The target was a SIR2 family NAD-dependent protein deacylase from Blautia, possibly a single domain of it.

Target sequence: MGITEKKLEVLQRMLDESTYTVALCGSGVVKECGQRTLKAPQMAYEVEEQYGVSPEEMFTTVYYHNRTAQFFEFYREEILKKLAKVTETAKALKKMETAGKLQCIIDSNIYQQMKCGGCNNVIALHGSIYENTCPHCGREYSMEYIRDSEKIPRCESCGTVIRPGVKLFGEMMNSMIMSEASRQIEQADVLLLLGTSIGSEVYSKYLNYFEGRYLILIHKERQFLDERADLLILEEPRKVLEKLKF

Starting minibinder (64 residues): SAERKEKLERFREVLEEFVAKNGPVPQEQLIALAEDFARKNGFTEEELQMIKNIVSIPNPFLQL

Computed backbone of the complex, before any changes:
Amino acid sequence: MGITEKKLEVLQRMLDESTYTVALCGSGVVKECGQRTLKAPQMAYEVEEQYGVSPEEMFTTVYYHNRTAQFFEFYREEILKKLAKVTETAKALKKMETAGKLQCIIDSNIYQQMKCGGCNNVIALHGSIYENTCPHCGREYSMEYIRDSEKIPRCESCGTVIRPGVKLFGEMMNSMIMSEASRQIEQADVLLLLGTSIGSEVYSKYLNYFEGRYLILIHKERQFLDERADLLILEEPRKVLEKLKF
Amino acid sequence: SAERKEKLERFREVLEEFVAKNGPVPQEQLIALAEDFARKNGFTEEELQMIKNIVSIPNPFLQL
Repeated sequence: MGITEKKLEVLQRMLDESTYTVALCGSGVVKECGQRTLKAPQMAYEVEEQYGVSPEEMFTTVYYHNRTAQFFEFYREEILKKLAKVTETAKALKKMETAGKLQCIIDSNIYQQMKCGGCNNVIALHGSIYENTCPHCGREYSMEYIRDSEKIPRCESCGTVIRPGVKLFGEMMNSMIMSEASRQIEQADVLLLLGTSIGSEVYSKYLNYFEGRYLILIHKERQFLDERADLLILEEPRKVLEKLKF
Repeated sequence: SAERKEKLERFREVLEEFVAKNGPVPQEQLIALAEDFARKNGFTEEELQMIKNIVSIPNPFLQL
């Protein structure tokens, strides 16, 4: 069920013929280069042993507000200090963007790998580890400022706790970001799902905006509703996209 | 359809103008905006849910 020469030819043709291509990136595009995600079993075991709660529970607004020091210890040690290298998918998407064959990337990951790989038009649905601000004065802080901090990172100007730019579970989604994401999917002639599925908890509610010609899925493991795709390739996005010619 | 796309884009424009003028507002005001717009513009239940998903959906895994 992996990539075949026939499926690659169909993929290449669909992308070449597209008038507006939008990519939706899920956890699969960061997992392929070794990024541990919040739902990874190894992370769950280690975090529960150390903190007494799951990674998903720690990455909530409730935990952030009630156990702020423990949140930042987890955030630094398990996320910021353990970033994987940029996936080849990001490099492939950059080539497509430069060739005029990719108009927008919508990314549910917090690592900004697509921008780190050189892509310009990226909508970060859940924010970014790189965008950190003081909620009092608006002063901006790097990922490294947070990563290298002790206990609770504070604004150098006013002492206020720095709010990481990542969206926590339980926090309301940014309506302006969601508005633009919906507009992009609605404009799409081709919708390209990379490392995610039609049934995704993140993306499933927005697929109703898609009225274009082709829905394409590229992910390694078969998922529920995959049969609804116009093209399904069961392989790591990086291994598929590297074979495209632009 | 063309009619649906036009109605959805009108809502996006109304939402964006509302937020630009008023800044951060309570969630229930955005929901009320969506419901009022849908009622006045003949939205189907599916279309109403689509615009509610723009303004009222929390990040998944609400609480543990």

The target site was largely helical. It combined a nonpolar surface (F169, M172, M173, M176, M178, Y206, Y209) with S179, S182 and charged residues including E56, R183, E186, K205 and E211. The binder met it mainly through its first and third helices and its C-terminal loop. All structures and outcomes described here were computed, not measured in a laboratory.

With V19L, F61R and L64F in place in trial 1, predicted binding fell sharply. In the starting design, V19 lay against target M176, F61 rested on target K39 and F169, and L64 had no stable partner. Replacing an aromatic ring with a positive charge beside a lysine may have hurt, but the variant could not be placed reliably.

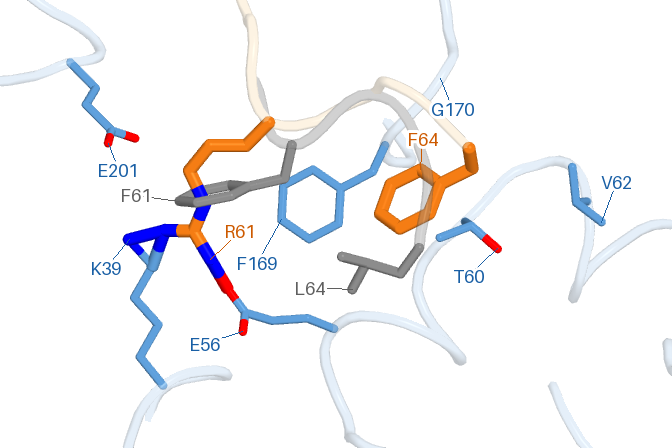
F61R and L64F near target K39, E56 and F169, with old side chains gray, new ones orange and target residues blue. These views use one predicted model apiece and draw its polar contacts as dashes; some don't hold up in repeat predictions, and the text doesn't count them.

In trial 2, the binder bearing N53W, I54S and L62F was predicted to stick worse than the start. N53 had contacted target K205 and Y206, I54 had sat against target M178, S179 and S182, and L62 had grazed target G170. The new pose was uncertain, although a small, polar serine would plausibly give up the isoleucine's packing.

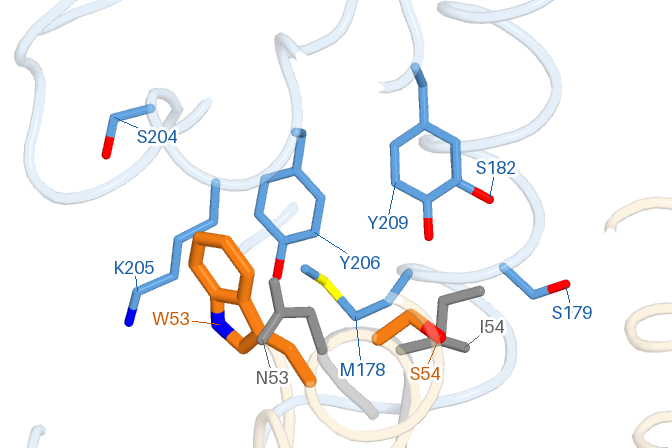
I54S and N53W, overlaid on the earlier pose, near target M178, S179, K205 and Y206.

Trial 3 introduced K5E and N59L; the binder was now expected to bind far less readily. K5 had lain against target E186 and E211, which could repel a glutamate. N59 had hydrogen-bonded to target H126 and the L168 backbone, as a leucine side chain cannot. No dependable pose emerged, and the two effects could not be separated.

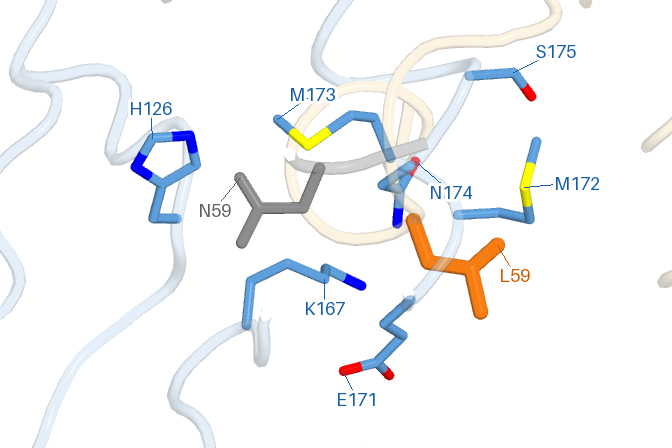
N59L, overlaid on the earlier pose, near target H126, K167, E171 and M173.

For the R12L, V55S and P58W variant of trial 4, the modelled interface bound far worse. R12 had formed a salt bridge with target E186 and a hydrogen bond with target S182, neither available to leucine. V55 had brushed target S175, and P58 had leaned on target M172. Without a trustworthy pose, losing the arginine was only one possible cause.

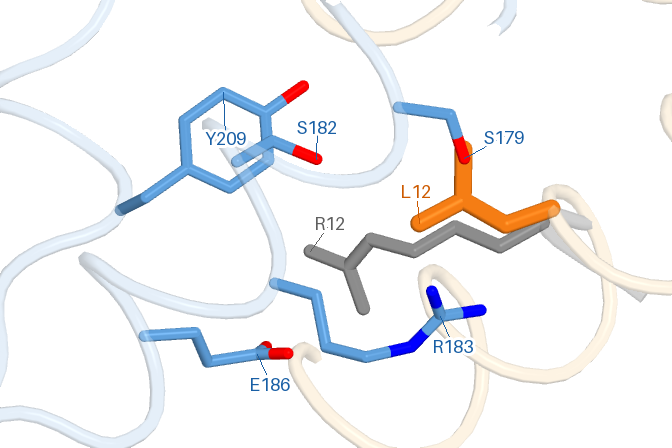
R12L, overlaid on the earlier pose, near target S182, R183 and E186.

With K5Q, E9N and M50Y in trial 5, computed binding dropped steeply. The edits removed the positive charge beside target E186 and E211, the salt-bridge partner of target R183, and a flexible side chain against target N208 and Y209. Poorer charge matching may have contributed, although the variant's position was unresolved.

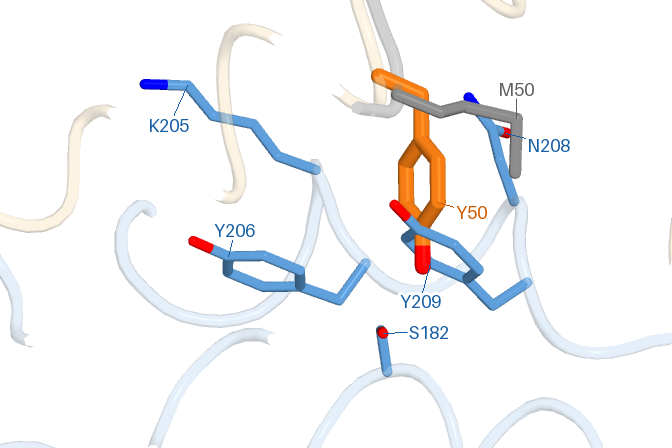
M50Y, overlaid on the earlier pose, near target N208 and Y209.

The binder bearing L8V, E16D and L64R in trial 6 was predicted to stick about as well as the start, which was retained. V8 still reached target Y209, and residue 64 remained unengaged. The shorter D16 kept its contact with target M176 but lost the hydrogen bond to S179 and the salt bridge to R183. New salt bridges from binder R4 and K5 to target E211 may have compensated.

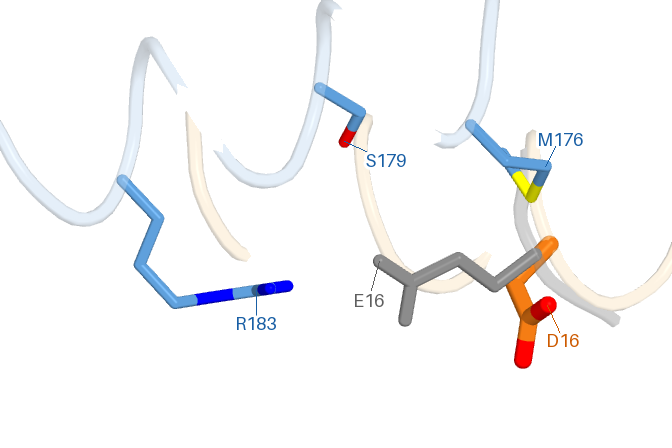
E16D near target M176, S179 and R183.

Trial 7 brought K5A and L8F; the binder was computed to bind much less readily. Alanine removed the lysine beside target E186 and E211, and phenylalanine may have been too bulky where L8 had met target Y209. No reliable pose was available to check either inference.

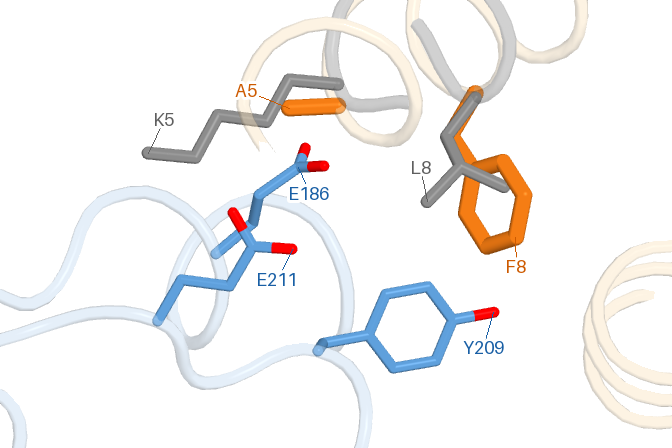
L8F and K5A, overlaid on the earlier pose, near target E186, Y209 and E211.

For the I51A, L62Y and Q63S variant of trial 8, the interface was predicted to bind better, making this the best design so far. I51 and L62 had only skimmed target Y209 and G170, and none of the new residues held a lasting contact, so local contacts did not explain the gain. Elsewhere, binder R4 gained a salt bridge to target E211 and I57 reached target M178, while N53 lost its contact with target K205 and its hydrogen bond to Y206.

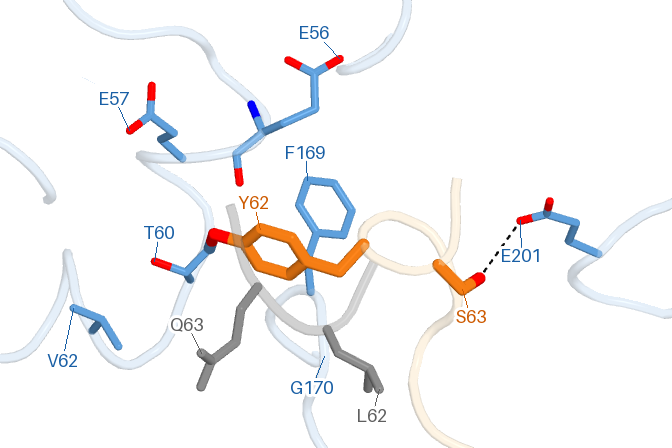
L62Y and Q63S near target E56, F169 and G170.

With N59L and Y62Q added in trial 9, predicted binding rose, and both were carried forward. L59 kept the asparagine's packing against target H126, K167, L168 and F169 and its backbone hydrogen bond with E171. It lost hydrogen bonds to target K167 and G170 but reached M173, a suitable nonpolar partner. Q62 met target K39 and E201, whereas the tyrosine had been unengaged. Either edit could have helped, and the result cast suspicion on K5E in trial 3, albeit in a different background.

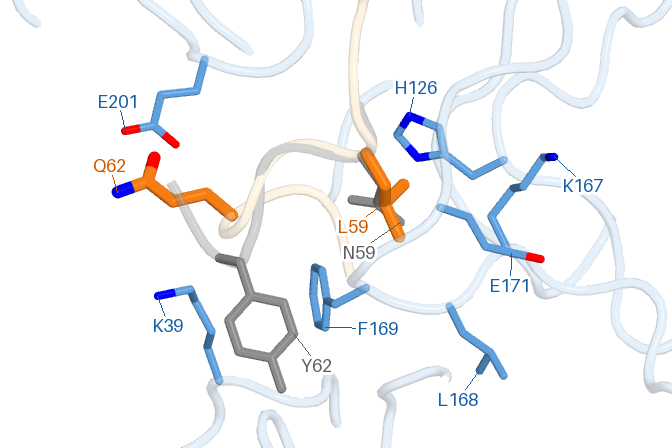
N59L and Y62Q near target K39, H126, F169 and E201.

In trial 10, the binder bearing L30V and F61I was expected to stick far worse than the best design so far. V30 lost a marginal contact with target S175. F61 had rested on target K39 and E56, whereas I61 met target F169 instead. A broad ring may suit this surface better than a branched chain, although L30V could also have disturbed the binder's fold.

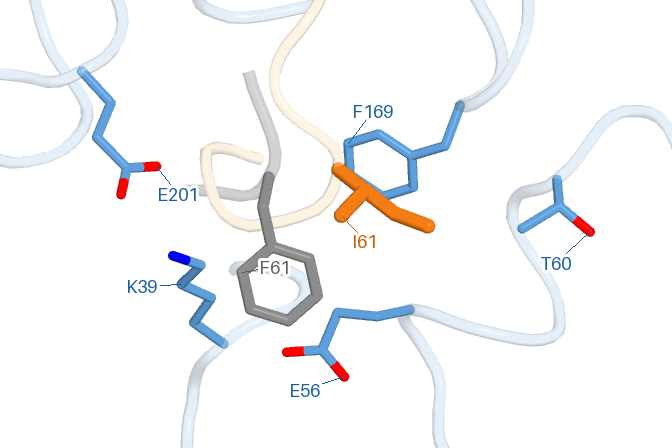
F61I near target K39, E56 and F169.

Trial 11 introduced L8Y and I54Q; the modelled binder now bound far less readily. L8 had touched target Y209, and I54 had covered target M178 and S179. The variant had no well-defined pose, but larger or more polar side chains plausibly fitted these packing positions poorly.

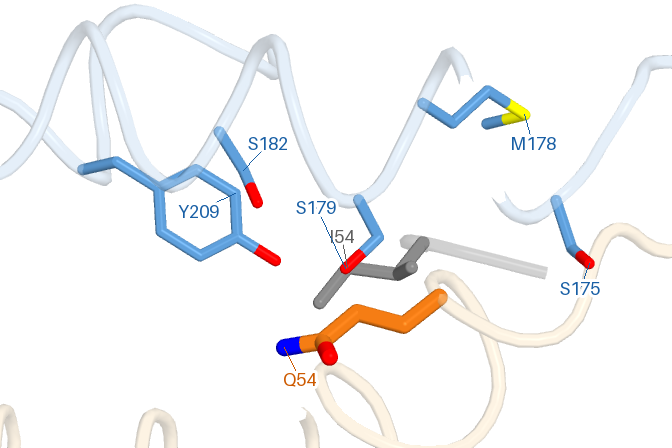
I54Q near target M178, S179, S182 and Y209.

For the A51I, I57P and Q62Y variant of trial 12, the computed interface bound better, and it became the best design so far. The restored I51 lightly touched target Y209, and residue 62 exchanged target K39 and E201 for E56. P57 stayed against target M173 but gave up the isoleucine's backbone hydrogen bond to it, along with contacts to target M178 and K205. Binder N53 regained its interactions with target K205 and Y206. Proline may have stiffened the loop usefully, though no edit was isolated.

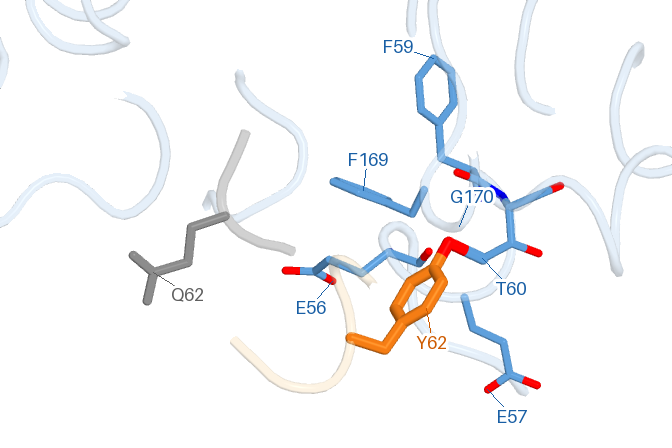
Q62Y, with the old binder overlaid on the new pose, near target E56, F59 and F169.

With S1Y, R12E and P57V in trial 13, predicted binding fell heavily. S1 had made a backbone hydrogen bond to target E211, and P57 had adjoined target M173. R12E put a negative charge where arginine had paired with target E186. Together with trial 4, this suggested that the salt bridge mattered, but both variants carried other edits and lacked a credible pose.

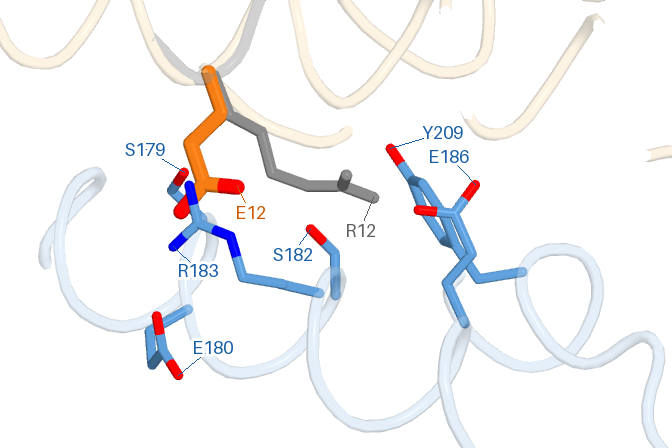
R12E, overlaid on the earlier pose, near target S182, R183 and E186.

The binder bearing N53F, I54H and Y62N in trial 14 was predicted to stick much worse than the best design so far. F53 kept target K205 and Y206 as neighbours and added M178, but lost the backbone hydrogen bond to Y206. H54 traded packing on target S182 and Y209 for hydrogen bonds to S179 and Y209, and residue 62 moved from target E56 to K39. As with serine and glutamine, a polar replacement for I54 may have been costly, despite the new bonds.

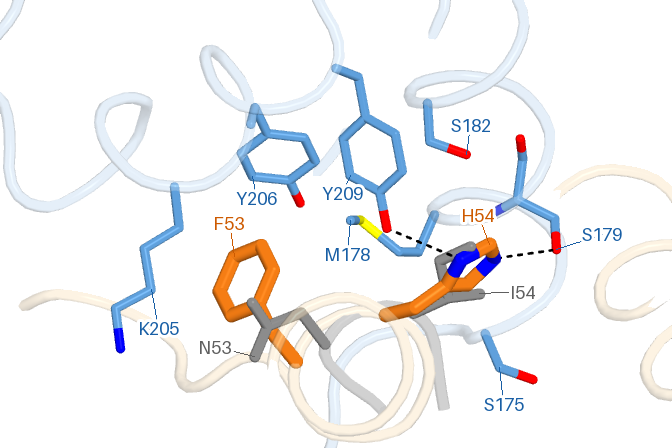
I54H and N53F near target M178, S179, Y206 and Y209.

Trial 15 brought L8N and M50F; the binder was expected to bind far less readily. Residue 8 left target Y209 and hydrogen-bonded to target E186, while F50 preserved the methionine's contacts with target N208 and Y209. Lost nonpolar packing at position 8 was a plausible cause, although an aromatic residue at 50 had also accompanied the decline in trial 5.

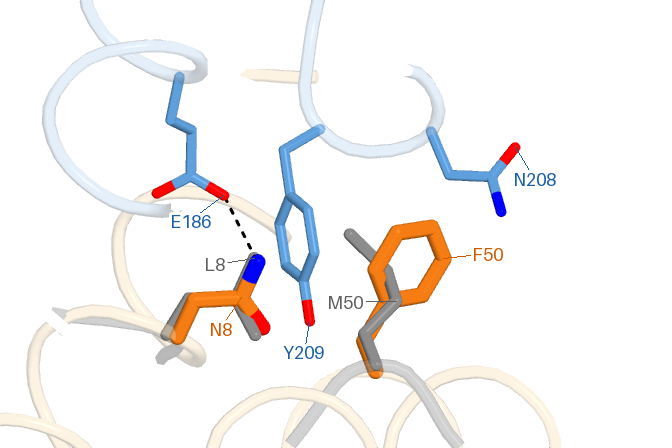
M50F and L8N near target E186, N208 and Y209.

The best design overall came from trial 12. It differed from the start by I57P, N59L, L62Y and Q63S, and was predicted to bind far better, with a confidently modelled interface.

Final sequence: SAERKEKLERFREVLEEFVAKNGPVPQEQLIALAEDFARKNGFTEEELQMIKNIVSPPLPFYSL

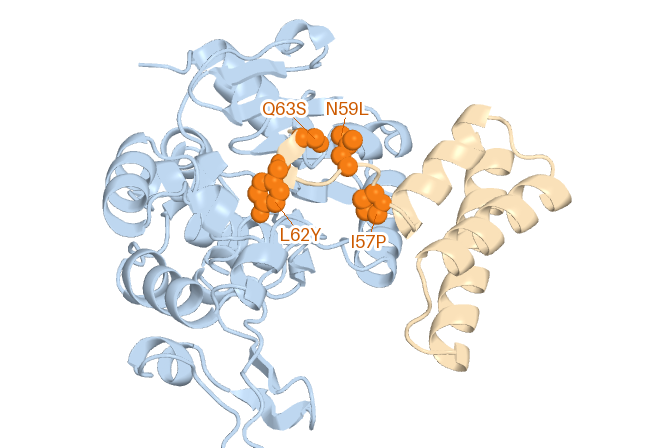
The final complex, with the target pale blue, the binder pale orange and side chains that differ from the start as orange spheres.

Because edits always came in groups, preferences at single positions remained inferences. On the binder's first helix, the predictions favored positive K5 and R12 facing target E186 and E211, acidic E9 near target R183, and a modest aliphatic residue at 8 against target Y209. On the third helix, they favored flexible M50 beside target Y209, N53 at target Y206 and nonpolar I54 over target M178. In the loop, they favored P57 against target M173, aromatic F61 near target F169 and Y62 near target E56, together with P58 and L59, although L59 was not among the final contacts. The changes to avoid were loss or reversal of charge at binder positions 5 and 12, polar residues at 54, aromatic residues at 8, 50 or 53, asparagine at 8, and removal of the ring at 61.